A binder to this site on PhnB, a protein from Rhodobacterales, had to cover two kinds of surface: strands exposing methionines and aromatic rings among polar side chains, and neighboring loops rich in proline and glycine. The chemical problem was to bury the greasy parts without stranding the polar ones.

Target sequence: MSFTPYIFFDGNCSDAIDFYAEVFGADNVMKMPYSEAPPDVGLPPSESRFMHAQINVGDTVLMCSDNPEGAPSMPQSGFAVAHETKTVEDAKEKFAKLLDGGEVTMPFEPTFFSTGFGMLKDKFGTHWMIMVAEAPAQD

Starting binder, a three-helix miniprotein of 66 residues: NFFEFFRSLSPAERRRFLRAEAAKYLEIAQQYMDSGGDDEKGRKQIQRFAKAARWFQSLLREEADQ

All structures and outcomes here came from computation, not from experiment. Each mutant was made from the baseline, the best design up to that point, and compared with it. All swaps were in the binder.

## Mutant 1

Lys24 to Leu, Glu27 to Asp and Ile28 to Leu, all in helix 2, together scored below the starting design. Lys24 had hydrogen-bonded to the target's Ser65 and Met51 backbone; leucine, with no polar tip, kept only the packing against Phe8. Leu28 lost target Met74, which position 27 hardly reached in either form. The missing bonds were a plausible cost, though no swap was isolated.

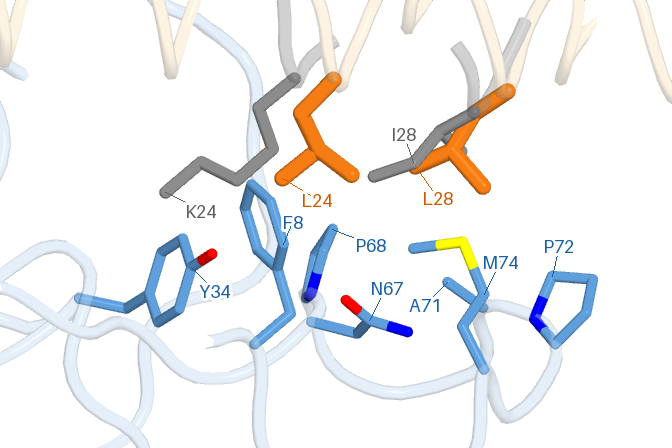
Binder Lys24 to Leu and Ile28 to Leu, with old side chains gray, new ones orange, and target residues such as Phe8, Pro68 and Met74 blue. Each close-up shows one of several predicted models, with close polar atoms joined by dashes; the text counts only contacts that most of the models share.

## Mutant 2

The combination of Asn1 to Ser, Glu21 to Gln and Lys24 to Trp underperformed in silico. Ser1 lost a backbone hydrogen bond to target Glu36, while Gln21 bonded to the target's Tyr6 and Met51 backbone. Trp24 traded lysine's bonds for one to target Asn67 and lay against Phe8 and Met74. The new contacts apparently failed to repay the losses.

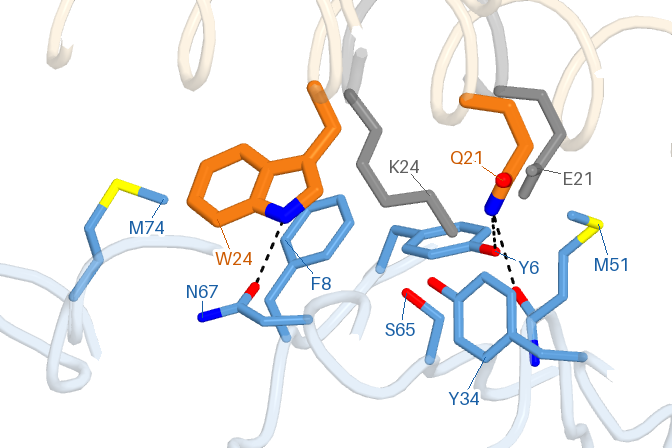
Lys24 to Trp and Glu21 to Gln near target Tyr6, Phe8, Met51 and Asn67.

## Mutant 3

Phe17 to Met was predicted to be beneficial and became the baseline. Both side chains rested on target His52. Nearby, binder Phe5 gained target Lys31, Leu9 reached Met30, and Glu13 bonded to Gln54, although Tyr32 lost a bond to the target's Gly70 backbone. The slimmer, flexible methionine may have let its neighbors settle onto the strands.

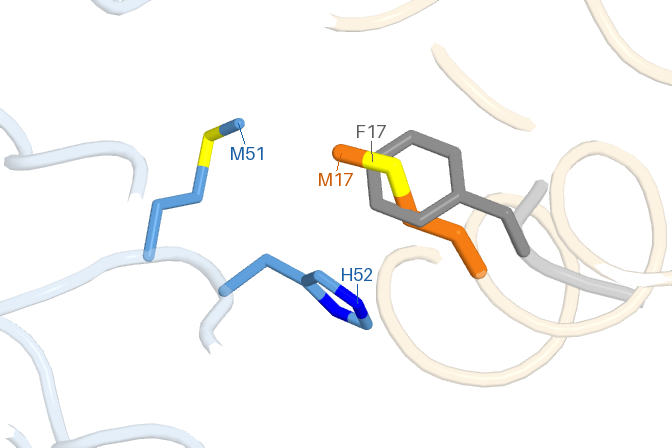
Phe17 to Met beside target Met51 and His52.

## Mutant 4

Lys24 to Arg scored below the new baseline. There, lysine had bonded to the target's Tyr34, Ser65 and Met51 backbone. Arginine kept the charge and the packing on Phe8 and Met74 but bonded to Asn67 instead. In this background, its broader tip seemed a poorer match for the surrounding polar groups.

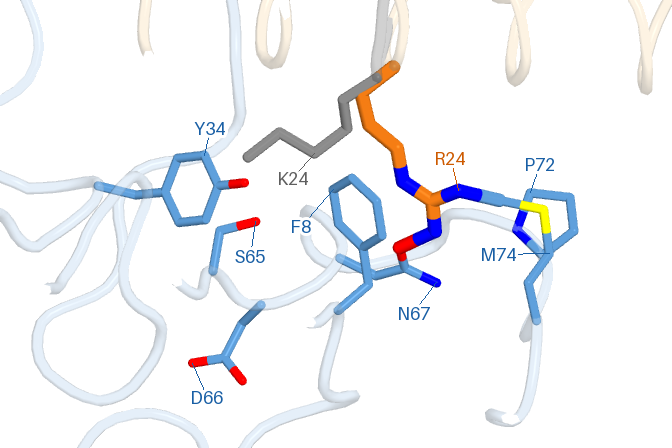
Lys24 to Arg among target Phe8, Tyr34, Ser65, Asn67 and Met74.

## Mutant 5

Phe5 to Leu, Trp55 to His and Phe56 to Thr were jointly predicted to be strongly deleterious. Phe5 had spanned target Met30, Lys31, Met32 and His52, whereas leucine reached only Met32. In helix 3, His55 lost target Pro38 and a bond to Asp40, and Thr56 fell away from Val41 and Met51. Shrinking three aromatics at once probably left too much nonpolar surface uncovered.

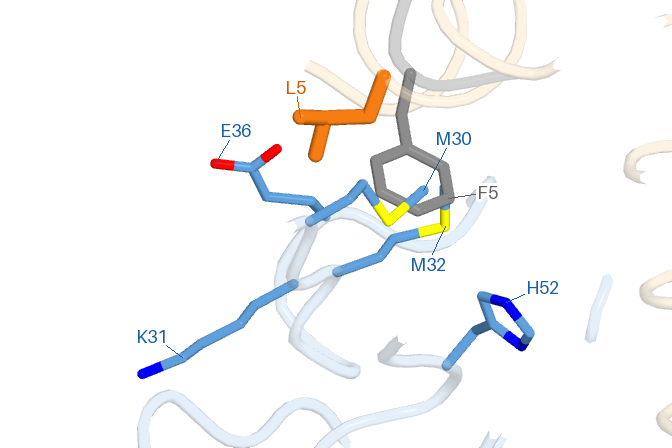
Phe5 to Leu over target Met30, Lys31, Met32 and His52.

## Mutant 6

Glu13 to Asp, Glu21 to Asp and Phe49 to Tyr came out about neutral, leaving the baseline in place. Asp13 kept the bonds to target Gln54 and Asn56 but lost Val61. Asp21 only grazed target Met51, and Tyr49 covered Leu43 and Pro68 as phenylalanine had. Most of the chemistry survived, which may explain the tolerance.

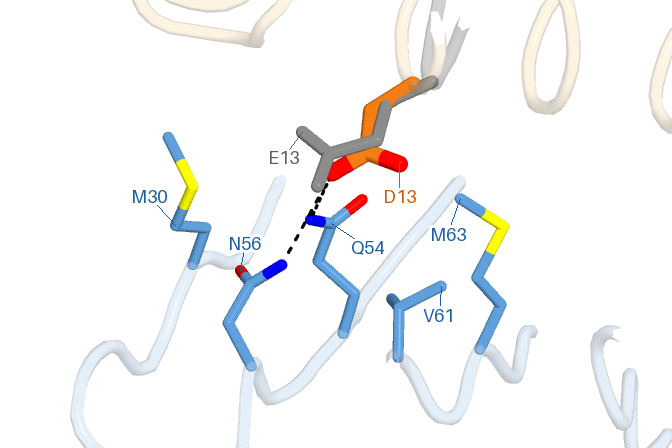
Glu13 to Asp near target Gln54, Asn56, Val61 and Met63.

## Mutant 7

With Phe5 to Tyr, Glu13 to Tyr and Glu27 to Ile, the design scored far below the baseline. Tyr5 held target Met30 and Met32 but lost Lys31 and His52. Tyr13 gave up the carboxylate's bonds to target Gln54 and Asn56, retaining just Val61, and Ile27 drew back from Met74. Any of these losses could have contributed.

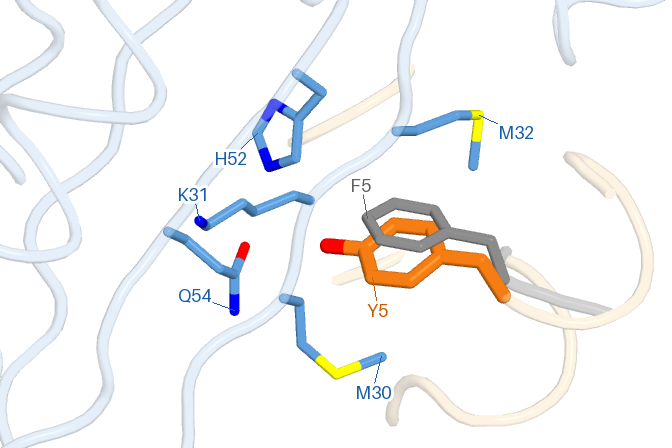
Phe5 to Tyr beside target Met30, Met32 and His52.

## Mutant 8

Tyr32 to Phe was predicted to be neutral and was not kept. Either ring lay against target Pro72. The hydroxyl seemed dispensable, consistent with Tyr32's bond to the target's Gly70 backbone coming and going between models.

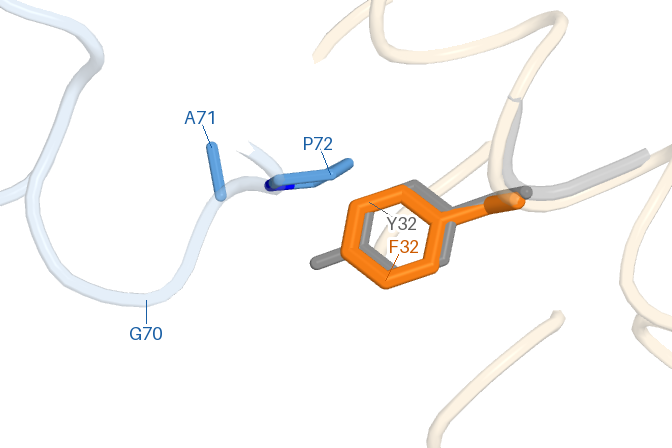
Tyr32 to Phe by target Gly70, Ala71 and Pro72.

## Mutant 9

Glu21 to Leu, Lys24 to Arg and Arg48 to Met together outperformed the baseline in silico, and all three were carried forward. Leu21 put a hydrocarbon against target Met51 where an acid had been. Met48 stayed on target Pro44 but gave up a bond to the Gly42 backbone. Arg24 again bonded to target Asn67, and binder Tyr25 to Tyr34. Since Arg24 alone had underperformed, the gain presumably depended on one or both of the nonpolar swaps.

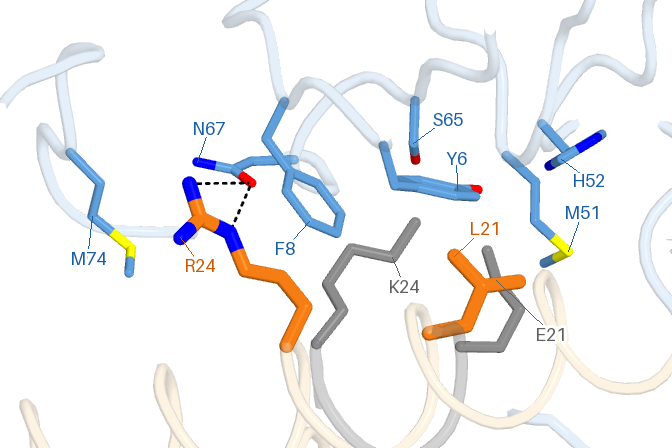
Lys24 to Arg and Glu21 to Leu near target Phe8, Met51, Asn67 and Met74.

## Mutant 10

Phe2 to Ile, Gln31 to Phe and Ala52 to Ser were deleterious as a set in the prediction. Ile2 kept target Met32 and Pro38 but fell short of Met51. Phe31 stayed on target Pro72 and lost Met74, while Ser52 brought a hydroxyl against nonpolar Val41 and Leu43. Their separate shares were unresolved.

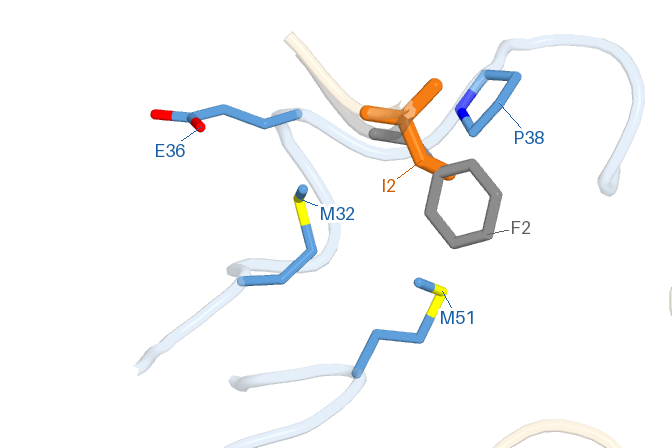
Phe2 to Ile among target Met32, Pro38 and Met51.

## Mutant 11

Trp55 to Tyr scored level with the baseline, so tryptophan stayed. Tyrosine covered the same target residues, Pro38, Asp40 and Val41, suggesting that one six-membered ring could serve here. New contacts from binder Phe2 and Phe3 to the target's Glu36–Pro38 stretch brought no net gain.

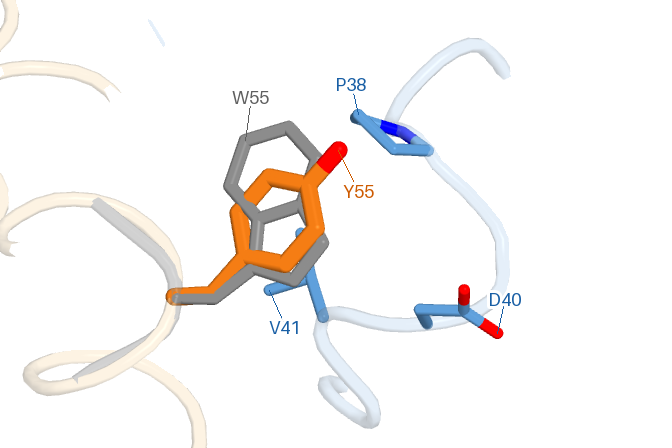
Trp55 to Tyr against target Pro38, Asp40 and Val41.

## Mutant 12

Phe2 to Leu underperformed in silico. Like isoleucine, leucine touched target Met32 and Pro38 but missed Met51. This lone swap suggested that the ring's longer reach was needed to bridge all three.

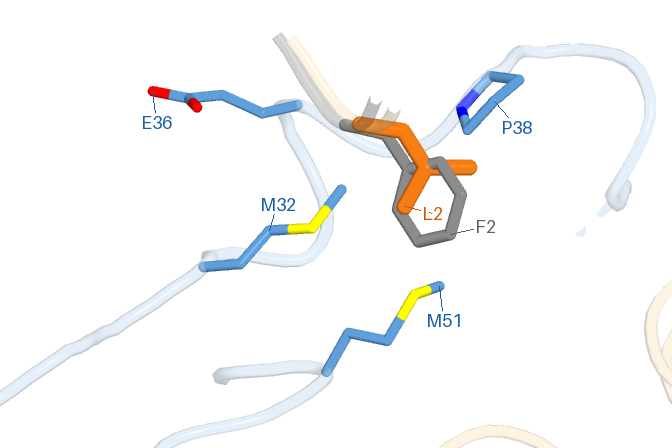
Phe2 to Leu near target Met32, Pro38 and Met51.

## Mutant 13

Gln31 to Val made little predicted difference and was set aside. Valine remained on target Pro72 and lost Met74, so that second contact was probably of minor value.

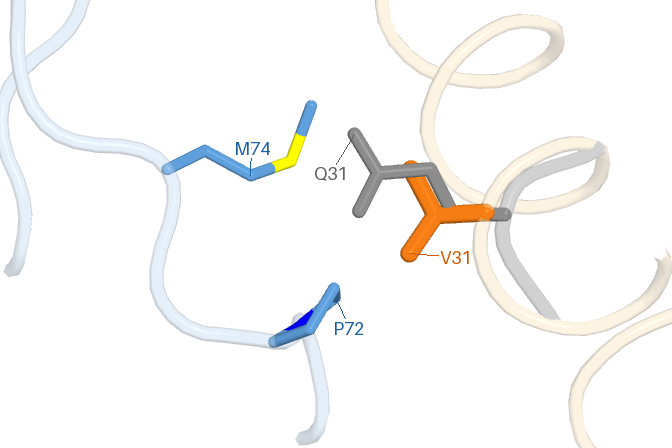
Gln31 to Val beside target Pro72 and Met74.

## Mutant 14

For Arg16 to Ala the prediction was neutral, and the baseline stood. Alanine still touched target Met63 but no longer Thr4. Arginine's charge and long arm appeared to add little.

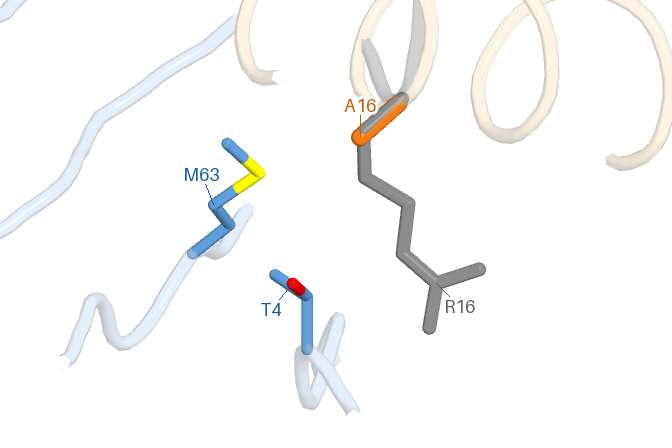
Arg16 to Ala near target Thr4 and Met63.

## Mutant 15

Glu27 to Met scored below the baseline. Both side chains leaned on target Met74, so the contacts offered no explanation for the drop.

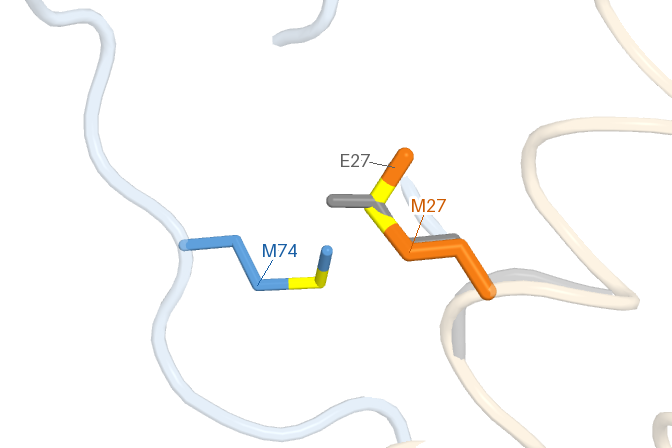
Glu27 to Met next to target Met74.

## Mutant 16

Arg24 to Glu was predicted to be highly deleterious. Glutamate kept target Phe8 but lost Met74 and the bond to Asn67, and binder Glu27 also left Met74. The shorter, oppositely charged side chain could not donate hydrogen bonds, and may have repelled Glu27 one helical turn away.

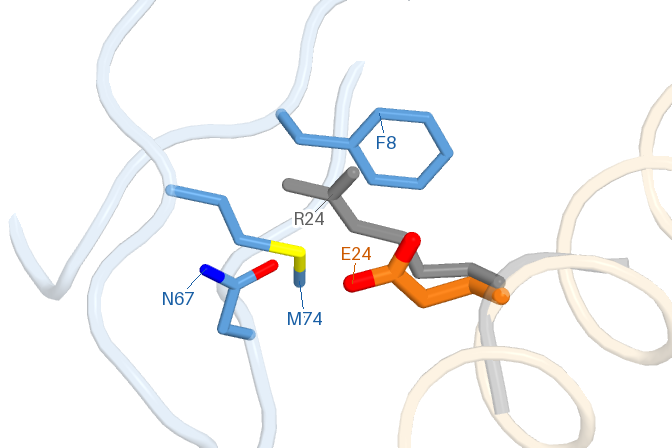
Arg24 to Glu among target Phe8, Asn67 and Met74.

## The resulting design

Mutant 9 was the best overall, carrying Phe17 to Met, Glu21 to Leu, Lys24 to Arg and Arg48 to Met. It scored far above the start, with a confidently predicted interface.

Final binder: NFFEFFRSLSPAERRRMLRALAARYLEIAQQYMDSGGDDEKGRKQIQMFAKAARWFQSLLREEADQ

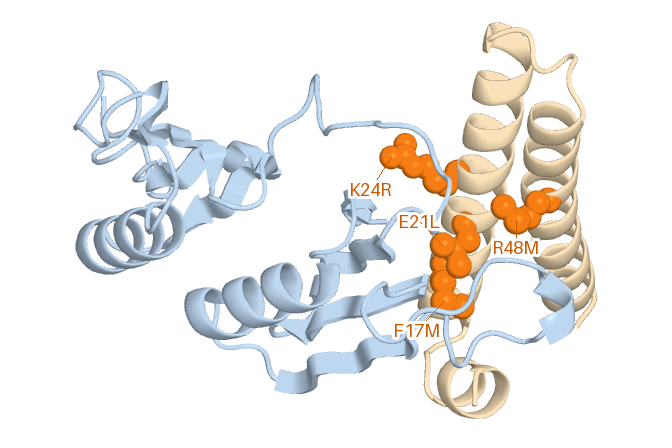
The final complex, with the target pale blue, the binder pale orange, and side chains that differ from the start as orange spheres.

## What the target wanted

The predictions favored aromatic cover for the target's nonpolar patches: binder Phe2 across Met32, Pro38 and Met51, Phe5 over Met30 and His52, Trp or Tyr55 on Pro38 and Val41, and Phe56 on Val41 and Met51. Only positions 2 and 55 were tested singly. Flexible Met17 suited target His52, and nonpolar Leu21 and Met48, against target Met51 and Pro44, helped as a set with Arg24.

Two polar anchors accompanied this packing. Binder position 24 did best with a long, positive hydrogen-bond donor lying across target Phe8, the choice of lysine or arginine depending on the background. At position 13, either acid could bond to target Gln54 and Asn56. Positions 16, 31 and 32 each tolerated a simpler side chain.

The predictions argued against an acid at 24, an aliphatic residue at 2, methionine in place of Glu27, and shrinking the aromatics at 5, 55 and 56 together.